# Substitutions in a minibinder against a Yersinia RidA family protein

The target was a RidA family protein from Yersinia.

Target sequence: MTELVLINSTSGQPPAGHYSHAVCAGGMVYLSGQLPVTAQGVALSQQPFDFQVRQVFANIEGILADCHCNLTSLVQVRVYLCDIALWPQFNVLYAEWLGPHKPARCVVPVPTLHHDLALEIEAVAMLPA

Starting binder sequence: MTRREQLNAQADGLIAFAEAHRLPEYLIEAMEEGFEFFREEFPDDNETYGELVDTVAKLARRLAQ

A model of the two together, with the target as the first chain:
């Protein structure tokens, strides 16, 4: 299939710009970067790192569910951290989140993110056969 | 005992705790990798190391229940 399907979550905030929450194409799902922002639109910049990480995980799970996927559908995960010293904390939380599932991954330090948030994650998943 | 030595001992104790409670092997490996990476790359950042130890402790206690 060469058609694009634009997916926007119905349980949270609409996209805050010219993008979709996810795009399905060619049997794959391409998720836009997720920030630690709640379904009510609250940026968690004042919360500890672990709260921000878990919020991003929840946001990804919500989009995957809207695409009829789950965590084992993940193929690639790209993580942007404002401070590479947070990599070990992220890695432990990430391992708890995905369990034995180990999709392709990179973790890249970045200078700043919107609202001084600590991380952003983009992902690619595979639609179930 | 220096602050770093105290944190190293706490981290080692958390690995032993996780093993004793038979937490999943992939999780224990992530804890070990994280402590090793931090010790090598950030030998002088005890504040962030303390946050890592605290994160692991909370996670390990919750999963051991």
């Amino acid at each position: 299939m060469t058609e694009l399907v634009l997916i926007n979550s119905t349980s949270g905030q609409p996209p805050a710009g010219h993008y979709s929450h996810a795009v399905c194409a060619g049997g794959m799902v391409y998720l836009s970067g997720q920030l630690p922002v709640t379904a009510q639109g609250v940026a968690l910049s004042q919360q500890p790192f672990d709260f921000q990480v878990r919020q991003v995980f929840a946001n990804i799970e919500g989009i995957l569910a809207d695409c009829h996927c789950n965590l084992t559908s993940l193929v690639q995960v790209r993580v942007y951290l404002c401070d590479i010293a947070l990599w070990p904390q992220f890695n432990v939380l990430y391992a708890e989140w995905l369990g034995p599932h180990k999709p392709a991954r990179c973790v890249v330090p970045v200078p700043t993110l919107h609202h001084d948030l600590a991380l952003e994650i983009e992902a690619v998943a595979m639609l179930p056969a | 005992m220096t602050r770093r030595e105290q944190l190293n001992a706490q981290a080692d104790g958390l690995i032993a705790f996780a093993e004793a409670h038979r937490l999943p092997e992939y999780l224990i490996e992530a804890m070990e990798e994280g402590f090793e990476f931090f010790r090598e790359e950030f030998p002088d950042d005890n504040e962030t190391y303390g946050e890592l130890v605290d994160t692991v402790a909370k996670l390990a206690r919750r999963l051991a229940q």

The structures and effects on binding are computed predictions, not measurements, and may be mistaken.

Mutant 1 carried L27V/F42I. In the starting binder, the initial parent sequence, L27 on helix 2 lay against the target's A95 and E96, and F42, in a loop, against its I84 and A85. Predicted binding was about unchanged, so the parent stayed. V27 made no lasting target contact and I42 kept only A85. Elsewhere, binder E51 gained a hydrogen bond to target Q89 and binder L59 reached target L93, which may have offset the losses.

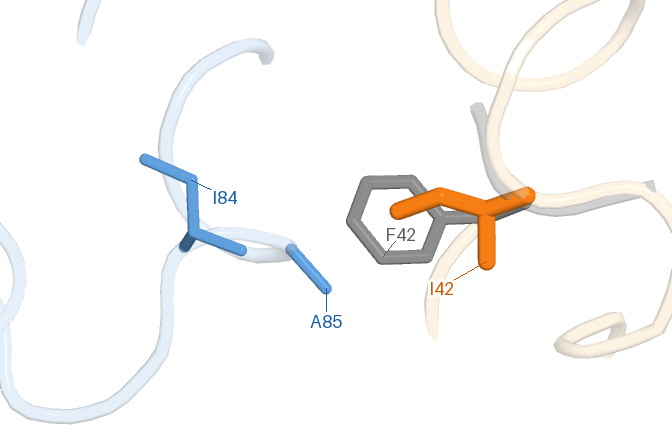
F42I beside target I84 and A85, with the old side chain gray, the new one orange and target residues blue, as in all close-ups. Here and below, any dashes link polar atoms that lie close in one sampled model; the text goes by what most predictions agree on, which may be fewer bonds.

Mutant 2 was G34F, at a helix 2 glycine that just grazed the target's W87 and P88. The substitution was predicted to weaken binding severely. The model could not place the binder reliably. Probably the helix ran so close to the target here that a phenyl ring had nowhere to go.

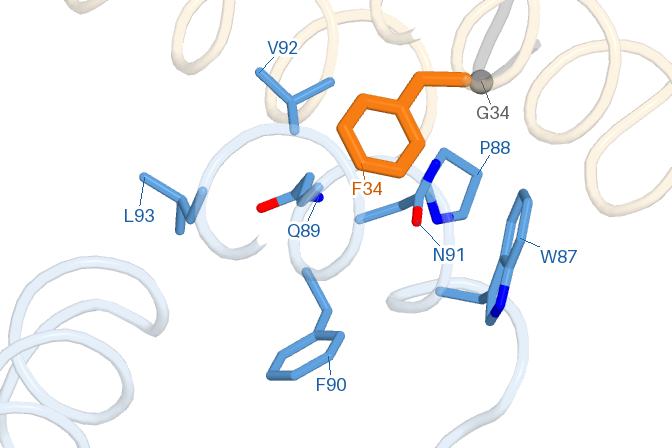
G34F overlaid on the parent's pose, with target residues W87 through L93.

Mutant 3 combined F38Y/E51D. F38, on helix 2, rested on target P88, while E51, on helix 3, only brushed target Q89. By the model, it was about as likely to bind as the parent, which was retained. Y38 kept the proline contact and hydrogen-bonded to the backbone of target A85, while D51 remained marginal. The new bond may merely have repaid the cost of taking a hydroxyl out of water.

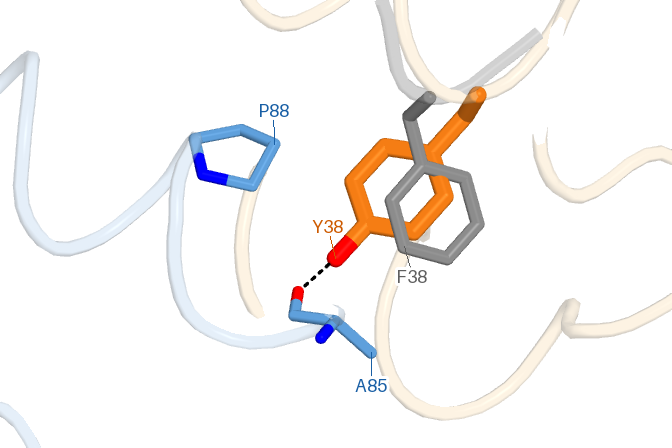
F38Y with target A85 and P88.

Mutant 4 introduced F37W/E51S. The helix 2 ring of F37 sat against target W87 and P88, and E51 was at the fringe of target Q89. The pair was predicted to strengthen binding and became the parent sequence. W37 kept the old contacts and extended to target I84, and S51 hydrogen-bonded to Q89. The broader ring could have covered more nonpolar surface and the short serine could have held its bond more steadily, but their contributions were not separable.

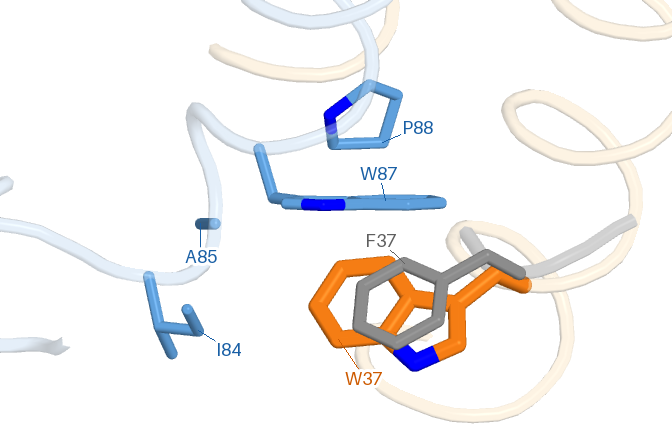
F37W with target I84, A85, W87 and P88.

Mutant 5 was Y26H. This helix 2 tyrosine lay across the target's A95 and the adjoining loop residues G99 and P100. The substitution was expected to hurt binding and was dropped. H26 still touched A95 and G99 and hydrogen-bonded to their backbone, but it lost P100. Aromatic rings stack well on proline, and that coverage was apparently worth more than the new polar contacts.

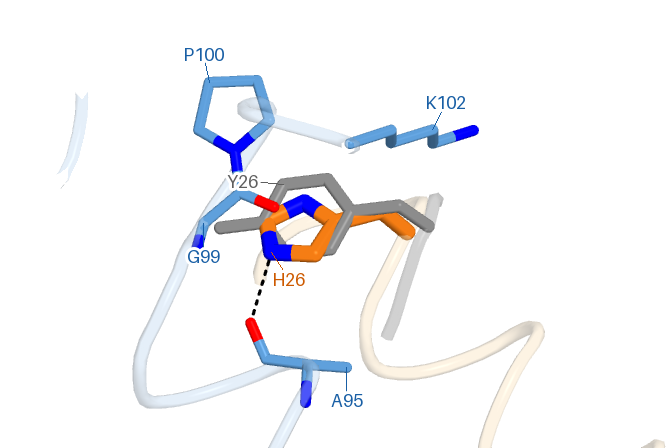
Y26H with target A95, G99, P100 and K102.

Mutant 6 made two helix 3 substitutions, L59I/R62K. L59 contacted target V92 and E96, and R62 formed a salt bridge with E96 while sitting near the like charge of target R54. This mutant was predicted to bind more tightly and took over as the parent sequence. I59 added target L93 to its contacts, whereas K62 kept both the salt bridge and the unfavorable neighbor. A better fit of the branched isoleucine was a plausible reason, though the lysine may have contributed.

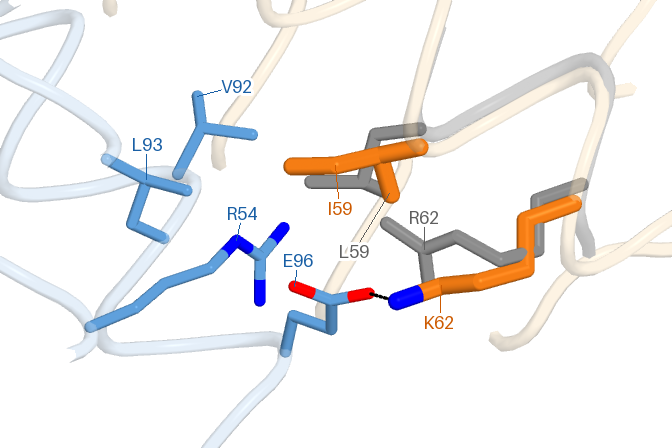
L59I/R62K with target R54, V92, L93 and E96.

Mutant 7 carried L27A/E33D, both on helix 2. L27 leaned on target A95 and E96, and E33 made glancing contact with target N91. The model rated it less likely to bind, and it was set aside. A27 had no persistent target contact, and D33 just reached target W87. Valine at 27 had lost the same contacts without an evident net cost, so the deeper truncation to alanine, or the aspartate, may have been responsible.

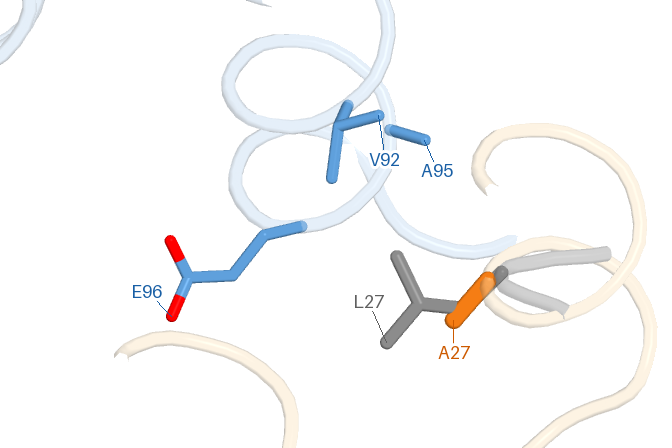
L27A with target V92, A95 and E96.

Mutant 8 was V56R/K58F, on helix 3. V56 sat against target V92, and K58 formed a salt bridge with target D50. These substitutions were predicted to impair binding badly. No dependable binding arrangement emerged. One put a long, charged side chain into a nonpolar contact and the other removed a charge pair, so either could have done the damage.

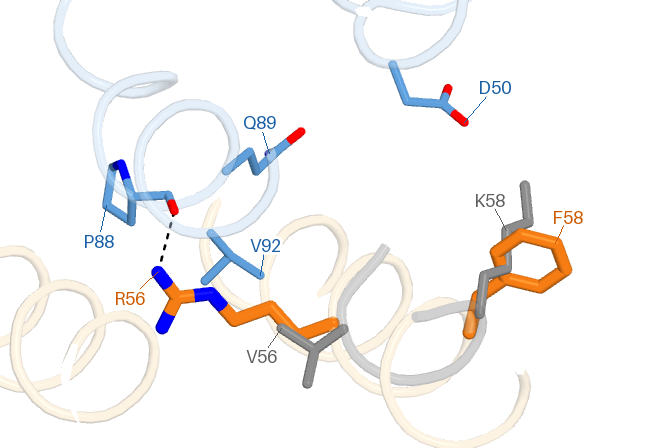
V56R/K58F with target D50, P88, Q89 and V92.

Mutant 9 was G34K, replacing the glycine that lightly touched target P88. It was far less likely to bind, by the model. As with phenylalanine, the binder's position was left uncertain. That a flexible, charged chain fared as poorly as a rigid ring suggested a simple lack of room.

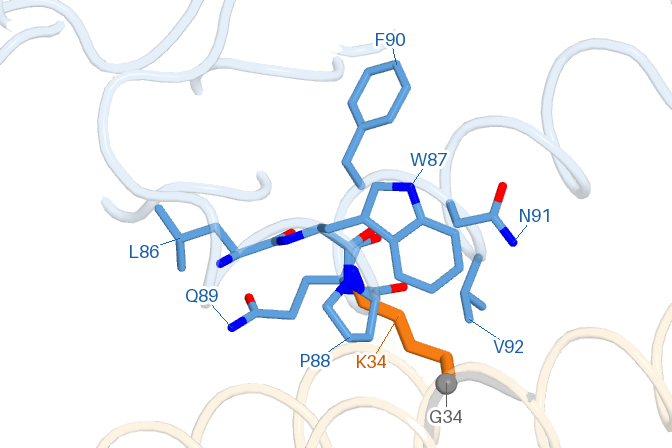
G34K overlaid on the parent's pose, with target residues L86 through V92.

Mutant 10 was F38I, at a ring that contacted target A85 and P88 in this parent. Binding was predicted to weaken, and the phenylalanine stayed. I38 only skimmed those same residues. Since tyrosine had been tolerated, the position seemed to need the reach and flat face of an aromatic ring, beyond hydrophobicity alone.

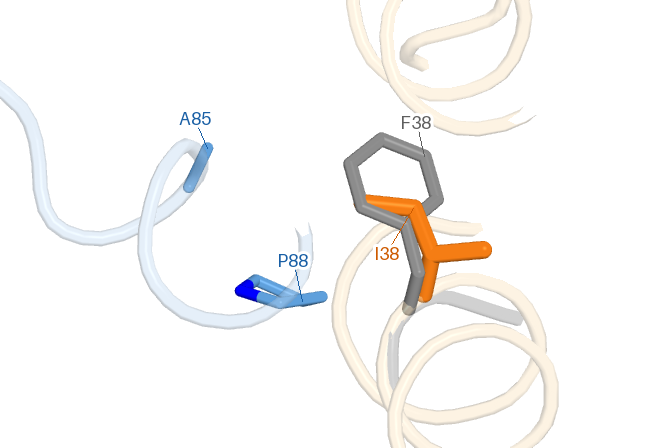
F38I with target A85 and P88.

Mutant 11 combined W37H/I59Y. W37 covered target I84, W87 and P88, while I59 fitted against target V92, L93 and E96. The combination was expected to hurt binding greatly. The model settled on no trustworthy complex. Histidine offered less nonpolar surface than tryptophan, and tyrosine may have been too large for the isoleucine's place, but neither was tested alone.

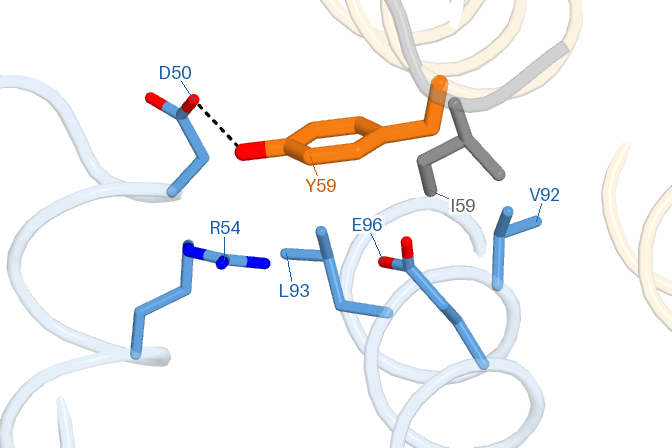
I59Y with target D50, R54, V92, L93 and E96.

Mutant 12 carried Y26P/I59V. Y26 spanned target A95, G99 and P100, and I59 met target V92, L93 and E96. It was predicted to bind more weakly and was not kept. P26 merely grazed target K102, and V59 lost L93. Binder L27 also came away from target A95 and E96, although binder T55 gained target Q89. Both smaller side chains gave up nonpolar contact, which probably accounted for the decline.

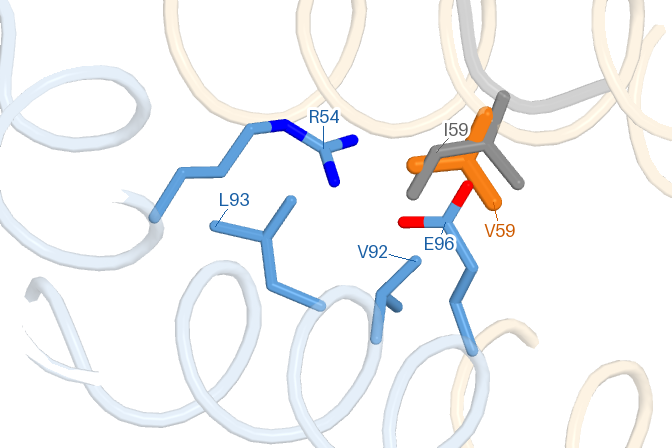
I59V with target R54, V92, L93 and E96.

Mutant 13 was Y26K/I59L, replacing the ring over target A95, G99 and P100 and restoring the original leucine where I59 met target V92, L93 and E96. A large loss of binding was predicted. The binder could not be docked with any certainty. Leucine at 59 had supported a well-defined interface in earlier parents, which made the lysine the stronger suspect.

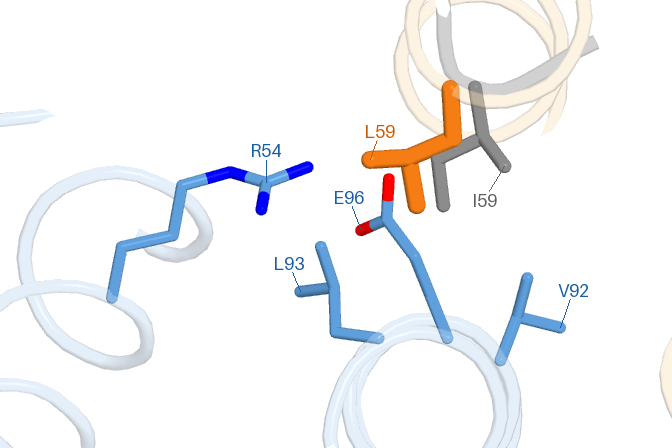
I59L overlaid on the parent's pose, with target R54, V92, L93 and E96.

Mutant 14 paired Y26K/E33R, again replacing the tyrosine on target A95, G99 and P100, along with the glutamate that brushed target N91. The model made this mutant much less likely to bind. It too lacked a reliable placement. Y26K was the substitution shared with the previous mutant, pointing to a poor match between lysine and that patch, though R33 could have added to the harm.

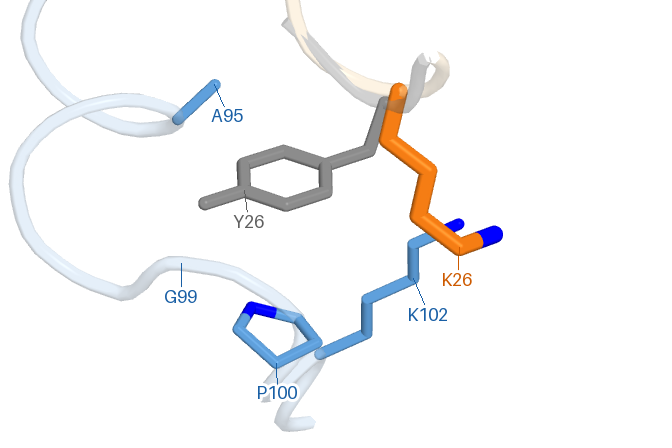
Y26K overlaid on the parent's pose, with target A95, G99, P100 and K102.

Mutant 15 was E33D/I59L. E33 was at the edge of target N91, and I59 contacted target V92, L93 and E96. The pair was predicted to impair binding, leaving the parent in place. D33 made no consistent target contact, L59 lost L93, and the salt bridge from binder K58 to target D50 disappeared. This fitted a preference for isoleucine at 59, but E33D had also been present in mutant 7 and could have shared the blame.

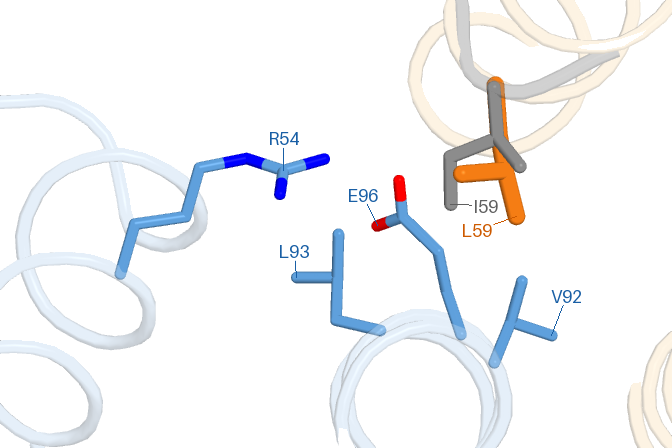
I59L with target R54, V92, L93 and E96.

Mutant 16 carried Y26F/A30L on helix 2. Y26 covered target A95, G99 and P100, and A30 sat against target V92. These substitutions were expected to hurt binding and were discarded. F26 lost P100, and L30 only skimmed target N91, V92 and A95. Binder L27 and M31 lost their hold on target A95, E96 and V92, while binder T55 gained target Q89. The bulkier leucine may have propped the helix away from the target, although the missing hydroxyl could also have mattered.

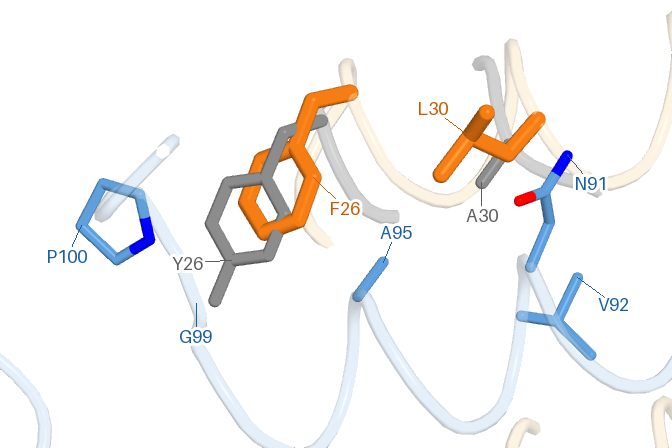
Y26F/A30L with target N91, V92, A95, G99 and P100.

Mutant 17 was F42R, at the loop phenylalanine that now contacted only target A85. The substitution was predicted to improve binding, and this became the parent sequence. R42 touched target I84 and A85 only lightly. Binder W37 traded I84 for A85, binder F38 lost A85, and binder T55 gained target Q89. These shifts did not clearly explain the gain; perhaps a polar side chain better suited the rim of the interface.

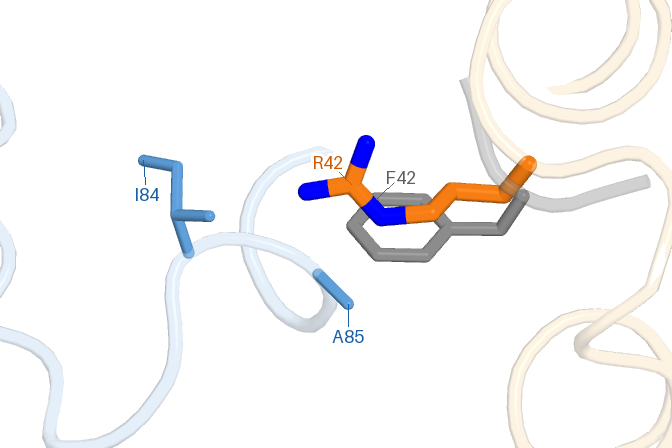
F42R with target I84 and A85.

Mutant 18 combined Y26K/W37H. Y26 lay over target A95, G99 and P100, and W37 over target A85, W87 and P88. It was predicted to bind far more weakly and was rejected. K26 lost the tyrosine's contacts and sat near the like charge of target K102, while H37 kept only P88. Binder R42 settled against target A85. Lost ring coverage at both ends of helix 2, together with charge repulsion, was the likely cause.

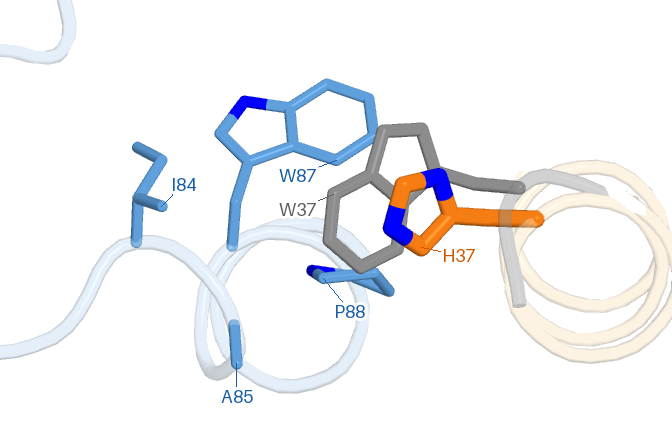
W37H with target I84, A85, W87 and P88.

The best design was mutant 17, which carried F37W/F42R/E51S/L59I/R62K relative to the start. It was predicted to bind much more tightly than the starting binder, with a confidently modelled interface.

Final binder sequence: MTRREQLNAQADGLIAFAEAHRLPEYLIEAMEEGFEWFREERPDDNETYGSLVDTVAKIARKLAQ

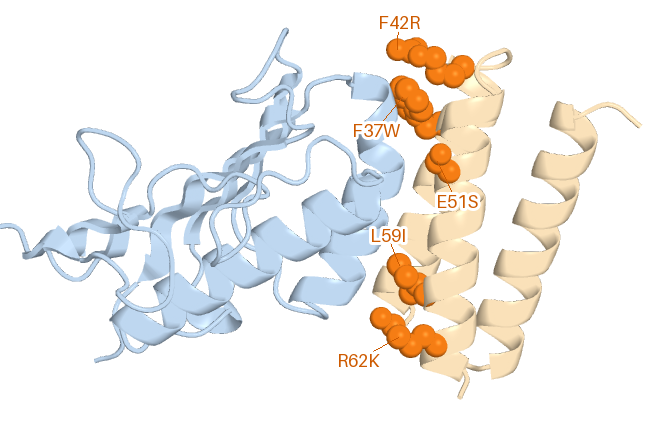
The final complex, with the target pale blue, the binder pale orange and side chains differing from the start as orange spheres.

The predictions favored a binder that covered the target's largely nonpolar helical surface from A85 to E96, with aromatic rings at both ends. On binder helix 2, that meant tyrosine at 26 over target A95, G99 and P100, tryptophan at 37 over target W87 and P88, and phenylalanine or tyrosine at 38 against P88. Between them, the best design kept leucine at 27, little bulk at 30 and glycine at 34. Binder M31, L52, V56 and I59 supplied aliphatic contact around target P88, V92 and L93, with isoleucine the apparent preference at 59.

Polar side chains suited the edges. Binder K58 and K62 paired with target D50 and E96, binder T55 hydrogen-bonded to target Q89, and arginine was favored over phenylalanine at binder position 42. Several of these preferences rested on paired substitutions or on contacts alone, and were correspondingly less certain.

The predictions argued most clearly against a large side chain at binder position 34 and against losing the rings at 26 and 38, especially for a lysine at 26, near target K102. More tentatively, they disfavored histidine at 37, aspartate at 33, extra bulk at 30 or 59, and a charge at 56. An added hydrogen bond was no guarantee of tighter predicted binding, particularly when it came at the expense of nonpolar coverage.